# An antibody Fv against a Rhizobium ABC transporter subunit

The target is the ABC-type sugar transport system ATPase subunit from Rhizobium mongolense, possibly a single domain of it.

Target sequence: MNLFEGRVGEGQFHLDQGVMLPLPPCETPADVHTYGVRPEHLTISETGIPATVLVVEPTGAETHVVMLIGSQTAAMVLHDRVTLRLGEAIKVVPDLSKTHLFSSKGMRLN

Starting Fv, each chain numbered sequentially: VH: EVQLVESGGGLVKPGGSLKLSCAASGFTFSSYDMSWVRQTPEKRLELVAHIEADGSSTYYPDTVKGRFTISRDNAKNTLYLQMSSLKSEDTAMYYCTRGYRYGGTGYYWGQGTTLTVSS VL: DIVMTQSHKFMSTSVGDRVSITCKASQDVNFVVAWYQQRPGQSPKLLIYSAIYRFTGVPDRFTGSGSGTDFTFTISSVQAEDLAVYYCQQTYDKSRTFGGGTKLEIK

Modelled complex:
């Protein structure tokens, strides 16, 4: 599972380098410090989180992608054949129903 | 179910004052940022005030800054808008709104209360 | 303040048509745009948040797209109950500004 450290501001989760992750419109305690999303719950979109492709590994029915989001690496698993190039700028979106939010003490918040 | 019920609207002369209230129910009021959004007769929507869940921070656009004051009473589950030095351009429907936790706006809206500023 | 511009104040359509409403931000607002519907005599209602996500109970015919400065709201097959004014809003900064609205009419 990808884990991102950050803080909440203005309804979004802020990483370094000005990168923001969308938050679900659910009730959560105020102290979200870690944002989790599994690689299979990320998709490529025209709208979303900026990422730079680092590795593309086709494995038959799946394509495994390692990418840079802000200063952190993240993994994405796609079930379709996609044409991606090393260094390509893409945008990714999480399935907000599948996000994992944690407090500064590691307590699951959602 | 989330409910927001605005009250206190009416007819006021220019330069007058009025206080709006919003009664909240169906959620933990103290955990959410709240806003007042107005709709002019021309159907434009404008944020006029925003307040954080604990009341620690507020925001006002320049058009109302210094004239409007947002406040909340978390013990009574009530949001307020104190308006002074009212102008004809403040004539609008005023909505109480709640975002989701952490400052989103407009996820839930009341039915509104009308302010008319006219000589 | 960030200005949100909806270039069309009115749009005419027919039941079953696909219609798209645009919204342009005066500066980059990332994906932090919401879309609202206001039917006659009703309060605004959230349809889309964070540019692409449907709020709870919103039908699949309503979609959003775009990022940065250019945003689009689409109804894939207009229904009679979709006659309303549609507003975009950025919540990227504290000003939380709305677009001027686009009234959708049936011809």
């Amino acid at each position: 599972m990808n884990l991102f450290e950050g803080r909440v501001g203005e309804g979004q989760f802020h990483l370094d380098q000005g990168v923001m992750l969308p938050l679900p419109p659910c009730e959560t305690p105020a102290d979200v410090h870690t944002y989790g999303v599994r690689p299979e719950h990320l998709t490529i979109s025209e709208t979303g989180i900026p990422a730079t492709v680092l590795v593309v590994e086709p494995t038959g029915a799946e394509t495994h992608v390692v990418m840079l989001i802000g200063s952190q690496t993240a993994a994405m698993v796609l079930h379709d054949r996609v044409t991606l190039r090393l260094g390509e700028a893409i945008k990714v979106v999480p399935d907000l129903s599948k996000t994992h939010l944690f407090s500064s003490k590691g307590m699951r918040l959602n | 179910e989330v409910q927001l019920v605005e009250s206190g609207g009416g007819l006021v002369k220019p330069g007058g004052s009025l206080k709006l209230s919003c009664a909240a129910s169906g959620f933990t009021f103290s955990s959410y940022d709240m806003s007042w959004v107005r709709q002019t007769p021309e159907k434009r929507l404008e944020l006029v005030a925003h307040i954080e869940a604990d009341g620690s921070s507020t925001y006002y656009p320049d058009t109302v800054k210094g004239r409007f004051t947002i406040s909340r009473d978390n013990a009574k589950n009530t949001l307020y808008l104190q308006m002074s030095s009212l102008k004809s351009e403040d004539t609008a429907m005023y909505y109480c709104t709640r975002g989701y936790r952490y400052g989103g706006t407009g996820y839930y809206w009341g039915q509104g209360t009308t302010l008319t500023v006219s000589s | 303040d960030i200005v949100m511009t909806q270039s069309h104040k009115f749009m005419s359509t027919s039941v079953g048509d696909r219609v798209s409403i645009t919204c342009k931000a005066s500066q980059d607002v990332n994906f932090v745009v919401a879309w609202y519907q206001q039917r006659p005599g009703q309060s605004p209602k959230l349809l889309i948040y964070s540019a692409i996500y449907r709020f709870t109970g919103v039908p699949d015919r309503f979609t959003g797209s775009g990022s940065g400065t250019d945003f689009t709201f689409t109804i894939s097959s207009v229904q009679a109950e979709d006659l309303a004014v549609y507003y975009c809003q950025q919540t990227y900064d504290k000003s939380r500004t709305f677009g001027g609205g686009t009234k959708l009419e049936i011809k």

All structures and binding effects here are computational predictions, not experimental measurements.

## CDR-H3 and CDR-L2 around the target's prolines

The first variant is H:Y107F (H: and L: mark the binder's heavy and light chains; target residues have no prefix). This CDR-H3 tyrosine rests against P25. The substitution is predicted to be strongly deleterious, and the starting Fv remains the working design. No reliable binding mode emerges. Only a hydroxyl is removed, and the contacts do not explain the effect.

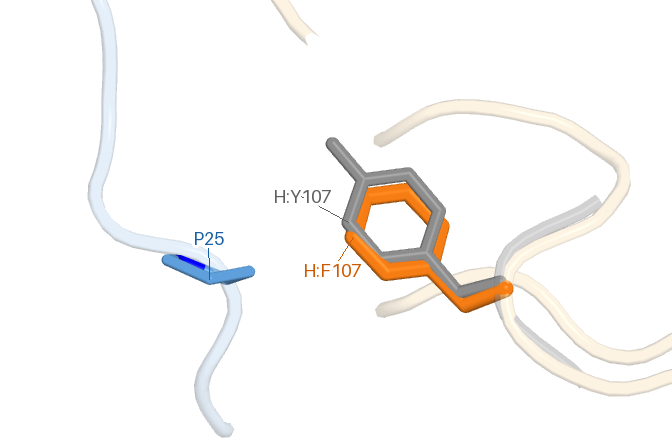
H:Y107F beside P25, with the old side chain gray, the new one orange and the target blue. Each close-up shows one of several predicted models, with close polar atoms joined by dashes; the text counts only contacts that most of the models share.

Next, L:Y53R is paired with L:Y92E. L:Y53 lies against P22 and L96 and hydrogen-bonds to the P94 backbone, while L:Y92 contacts M20. The pair is computed to be highly unfavorable, leaving the Fv's placement uncertain. Both substitutions put charge against nonpolar surface, so either could be responsible.

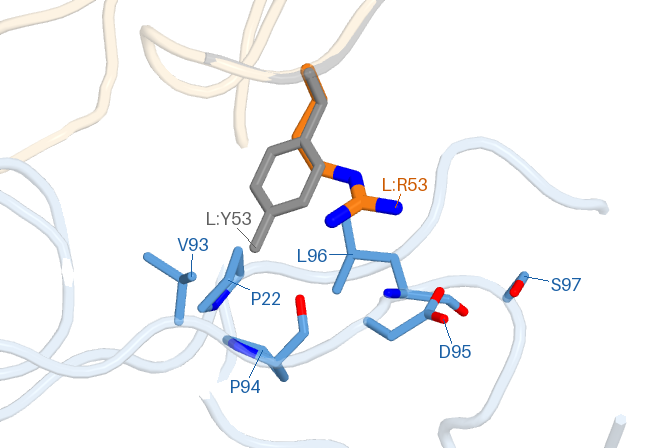
L:Y53R overlaid on the earlier pose, near P22, P94 and L96.

Another variant combines L:Y53W with H:F27Y, at a CDR-H1 residue that only grazes E27. Affinity is expected to fall sharply, and no dependable complex results. Tryptophan is aromatic but bulkier and probably cannot reproduce tyrosine's bond to P94, although H:F27Y may contribute too.

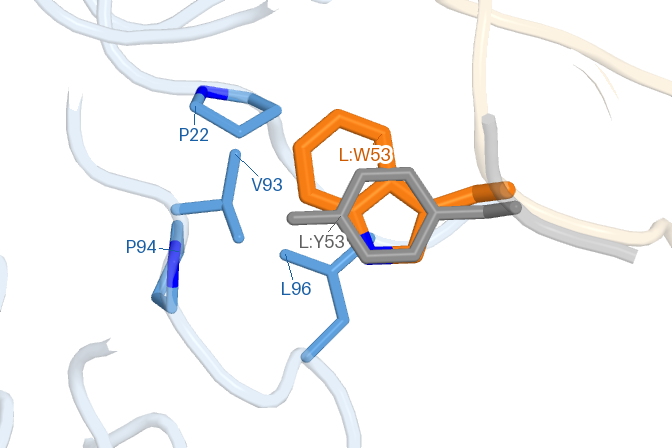
L:Y53W beside P22, V93, P94 and L96.

H:Y107F returns at the P25 contact, now with H:G106P, whose glycine makes no lasting contact with the target. The modelled interface improves, and this becomes the working design. H:F107 sits on P25, while H:P106 stays off the target. Since H:Y107F alone does poorly, the proline evidently matters, perhaps by restricting the loop to a shape that suits phenylalanine.

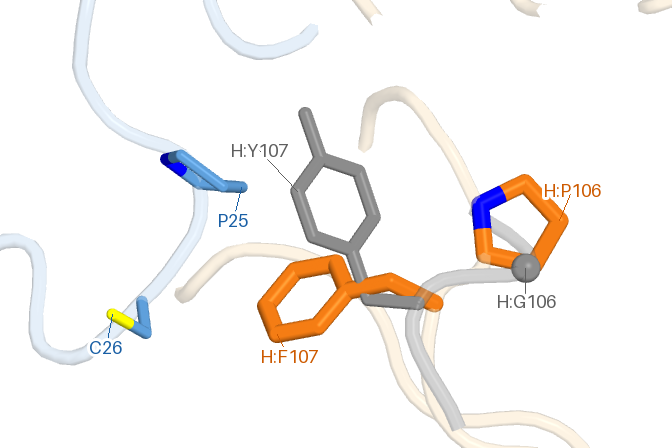
H:G106P and H:Y107F near P25 and C26.

The following variant carries H:Y102L, H:F107Y and L:Y49G. H:Y102 packs against V8 and A30 and pairs its backbone with E10 and G11. H:F107 touches P25, and the framework residue L:Y49 covers P24, P25 and L96. The combination is predicted to be very harmful. Leucine retains A30 and the G11 bond but loses V8 and E10, and the other two positions disengage. H:Y100 leaves G11 and P24, while H:R101 trades its T28 backbone bond for contacts with L23, P24 and C26. Lost ring packing and a shifted loop are plausible causes.

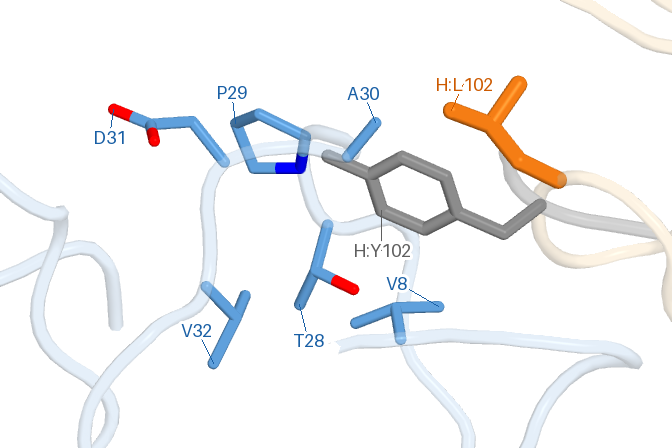
H:Y102L among V8, T28, A30 and neighboring target residues.

## The light chain near M20, and the heavy-chain loops

H:G104Y, L:F31L and L:Y53L are tested together. H:G104 skims E10 and G11, L:F31 nestles among M20, L21, P22 and G48, and L:Y53 holds P22, P94 and L96. The modelled interface deteriorates severely, with no trustworthy pose. Leucines may cover the surface less well than rings, and a tyrosine may crowd the space that glycine leaves.

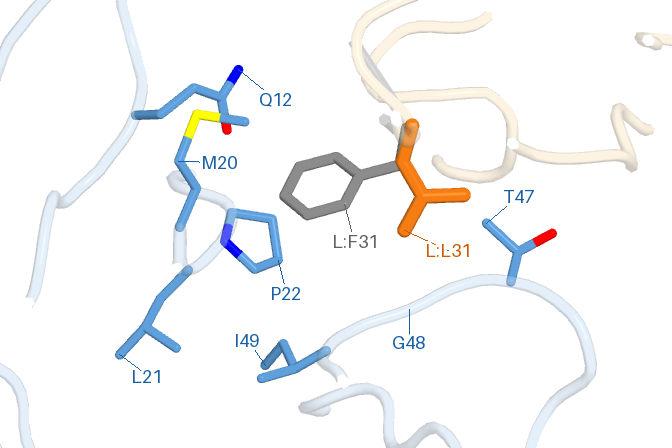
L:F31L superimposed on the earlier pose, near M20, L21, P22 and G48.

Then come H:R101L, L:F31E and L:V32N. The arginine contacts T28 and P29 and bonds to the T28 backbone, L:F31 occupies its patch beside M20, and L:V32 touches Q12. This set is expected to reduce affinity greatly, and the binding mode is unresolved. Burying glutamate against nonpolar residues would be costly, but so might losing arginine's hydrogen-bond donors.

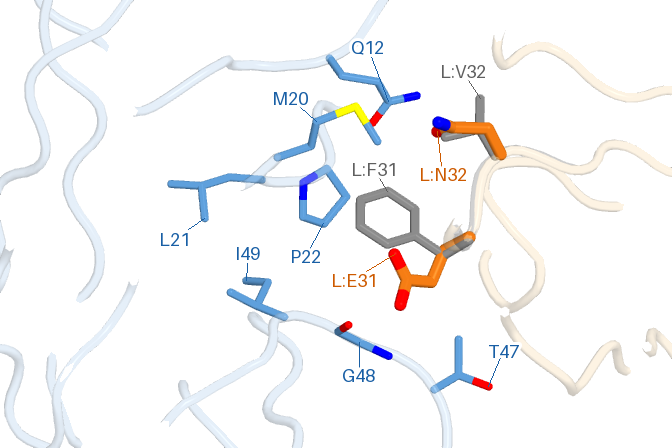
L:F31E and L:V32N placed on the earlier pose, near Q12, M20 and P22.

L:N30G removes a CDR-L1 side chain that leans on M20. It is computed to be unfavorable. Glycine makes no steady contact, and H:R101 also stops packing against T28. Added flexibility next to L:F31 may matter as much as the missing side chain.

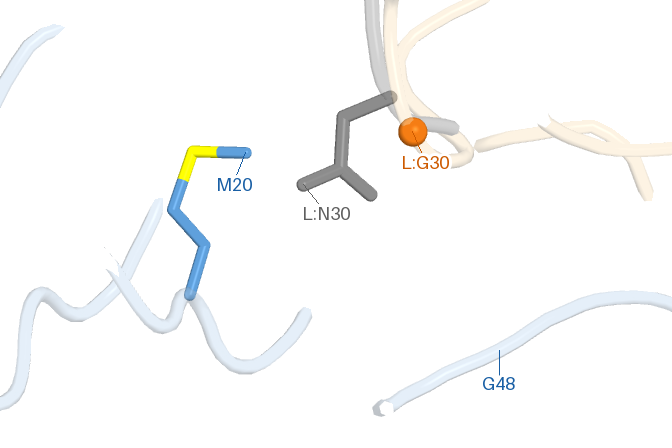
L:N30G near M20 and G48.

In CDR-L3, L:T91S accompanies L:Y92F. The threonine just brushes E10, and the tyrosine lies on M20. The result is predicted to be deleterious. Phenylalanine keeps M20, serine has no lasting contact, and L:F31 gains Q12. These small differences offer no clear explanation.

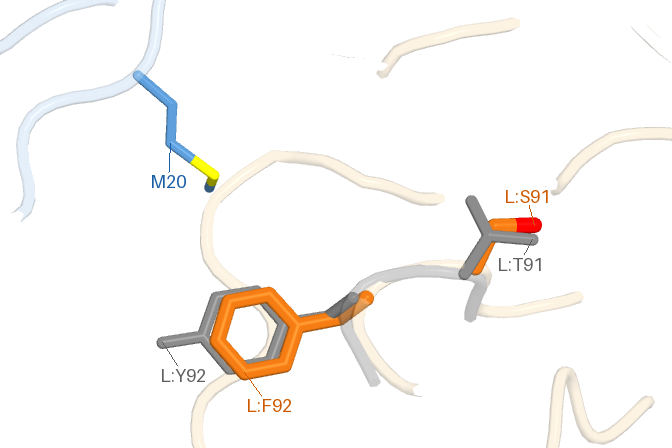
L:T91S and L:Y92F shown with M20.

The next variant contains H:D33Y, H:G99P and H:F107Y. Of the old residues, only H:F107 consistently touches the target, at P25. Together they are predicted to be highly harmful. None of the new residues engages the target. L:S50 gains a bond to Q12, but H:Y100 loses G11 and P24, and H:R101 loses its T28 bond. The same losses accompany the earlier H:F107Y variant, suggesting that tyrosine here unsettles the loop once H:P106 is present, though neither variant isolates it.

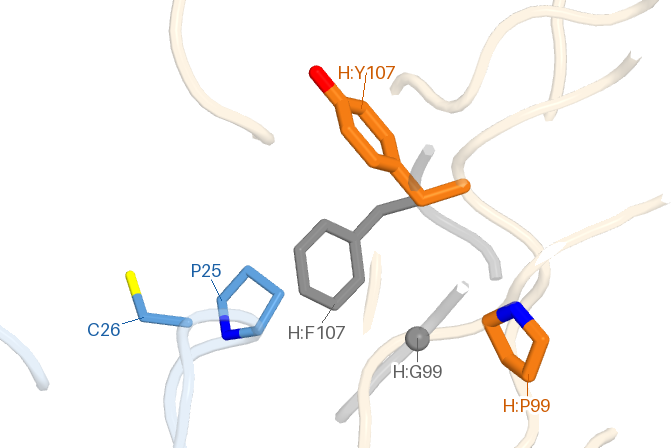
H:G99P and H:F107Y near P25 and C26.

H:E52N, H:Y100N and L:N30S follow. H:E52 has no steady target contact, H:Y100 spans G11, P24 and P25, and L:N30 meets M20. The trio is expected to enhance affinity, and all are carried into the working design. H:N100 packs against T28 and hydrogen-bonds to it and to the backbone at C26 and T28. H:N52 stays clear, and L:S30 only grazes M20. H:F107 and L:F55 lose P25, and L:S67 stops packing on T47. A small amide suits a loop's exposed backbone and may outweigh these losses, but the credit cannot be separated.

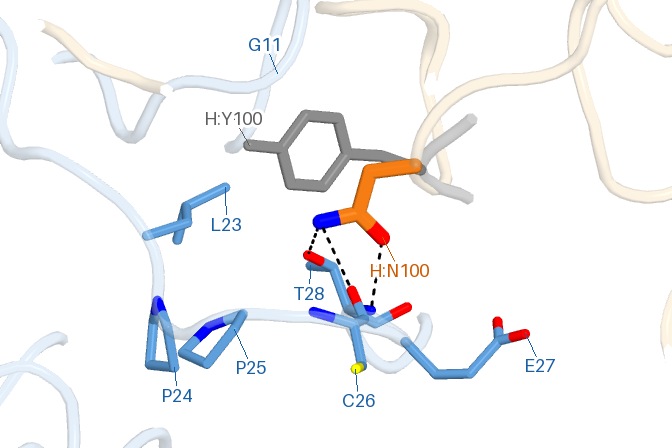
H:Y100N beside the target stretch from L23 to T28, with G11.

## CDR-L1, CDR-L2 and CDR-H1

L:F31L now appears alone, changing the contact with M20, L21, P22 and G48. It is computed to be strongly unfavorable, and the Fv has no well-defined placement. Leucine is also hydrophobic, so this patch probably needs the breadth and flatness of a ring.

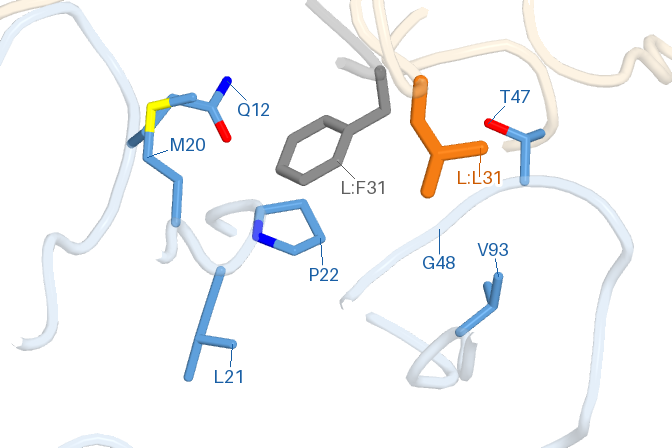
L:F31L against M20, L21, P22 and G48.

The same substitution is then joined by L:I52R and L:T56S. L:I52 packs against T47 and V93, while L:T56 barely reaches P25 and C26. A large drop in affinity is predicted, again without a credible complex. L:F31L could account for this by itself, so little is learned about its partners.

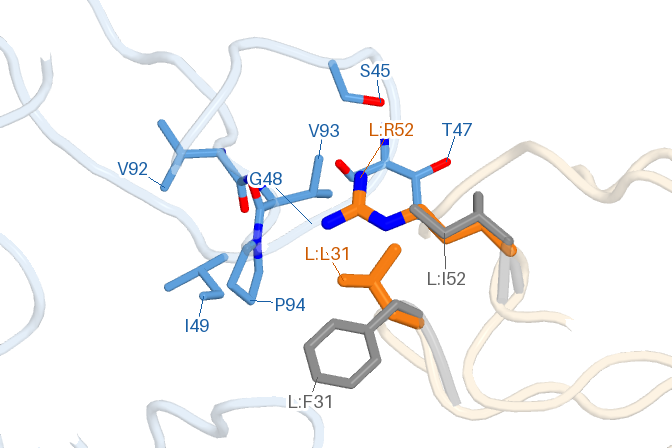
L:F31L and L:I52R overlaid on the earlier pose, near T47, G48 and V93.

H:Y32S shortens a CDR-H1 residue that hydrogen-bonds to E27. This is predicted to be beneficial and enters the working design. Serine makes no stable contact, but H:F107 and L:F55 regain P25. H:N100 exchanges its C26 and T28 backbone bonds for one to P25, and H:R101 no longer packs on T28. Removing the ring may let the target loop settle more comfortably against the Fv.

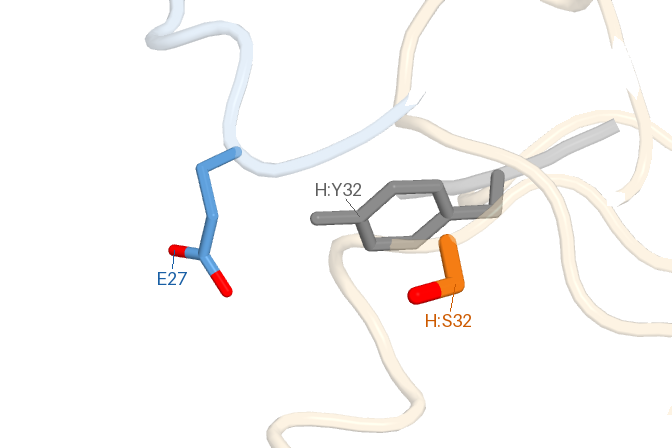
H:Y32S shown with E27.

L:F31G and L:I52L alter the neighboring contacts with the M20 patch and with T47 and V93. The modelled interface deteriorates drastically, and no convincing pose remains. Glycine presumably leaves the patch uncovered, consistent with the other L:F31 replacements. The effect of L:I52L is unknown.

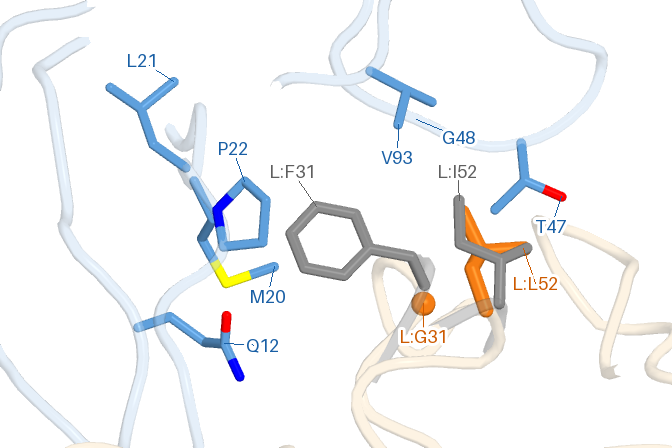
L:F31G and L:I52L superimposed on the earlier pose, near M20, P22, T47 and V93.

## The whole interface

The best design carries H:Y32S, H:E52N, H:Y100N, H:G106P, H:Y107F and L:N30S. It is predicted to be far better than the start, with a confidently modelled interface.

Final sequence: VH: EVQLVESGGGLVKPGGSLKLSCAASGFTFSSSDMSWVRQTPEKRLELVAHINADGSSTYYPDTVKGRFTISRDNAKNTLYLQMSSLKSEDTAMYYCTRGNRYGGTPFYWGQGTTLTVSS VL: DIVMTQSHKFMSTSVGDRVSITCKASQDVSFVVAWYQQRPGQSPKLLIYSAIYRFTGVPDRFTGSGSGTDFTFTISSVQAEDLAVYYCQQTYDKSRTFGGGTKLEIK

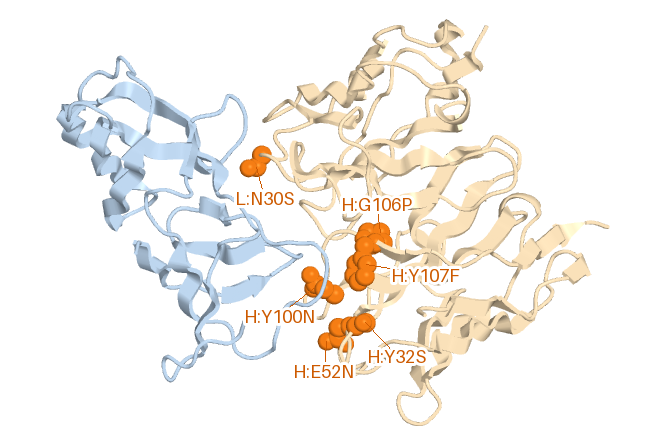
The final complex, with the target pale blue, the binder pale orange and the changed side chains as orange spheres.

The predictions favor aromatic rings over the target's proline-rich, nonpolar surface. The clearest case is L:F31, on M20 through P22 and G48. L:Y53 covers P22, V93 and L96 and bonds to P94, while L:Y49, L:F55 and H:F107 surround P25, with phenylalanine at H:107 favored alongside H:P106. L:Y92 on M20 and L:I52 on T47 and V93 extend this packing.

Along the loop from P25 to D31, the models favor hydrogen-bonding side chains at H:N100, H:R101 and H:Y102, with a small residue at H:32. H:Y102 also packs on V8 and pairs with the E10 and G11 backbone. Salt bridges from H:R98 to E27 and L:R96 to E10 persist, as do bonds from L:G66 to T47 and L:S67 to K91, though none is tested directly.

The predictions argue against shrinking L:F31 or putting glycine at L:30. Less certainly, because the evidence comes from combined substitutions, they disfavor replacing L:Y49, L:Y53 or H:Y102, restoring H:Y107 beside the proline, and placing charge on the nonpolar patches.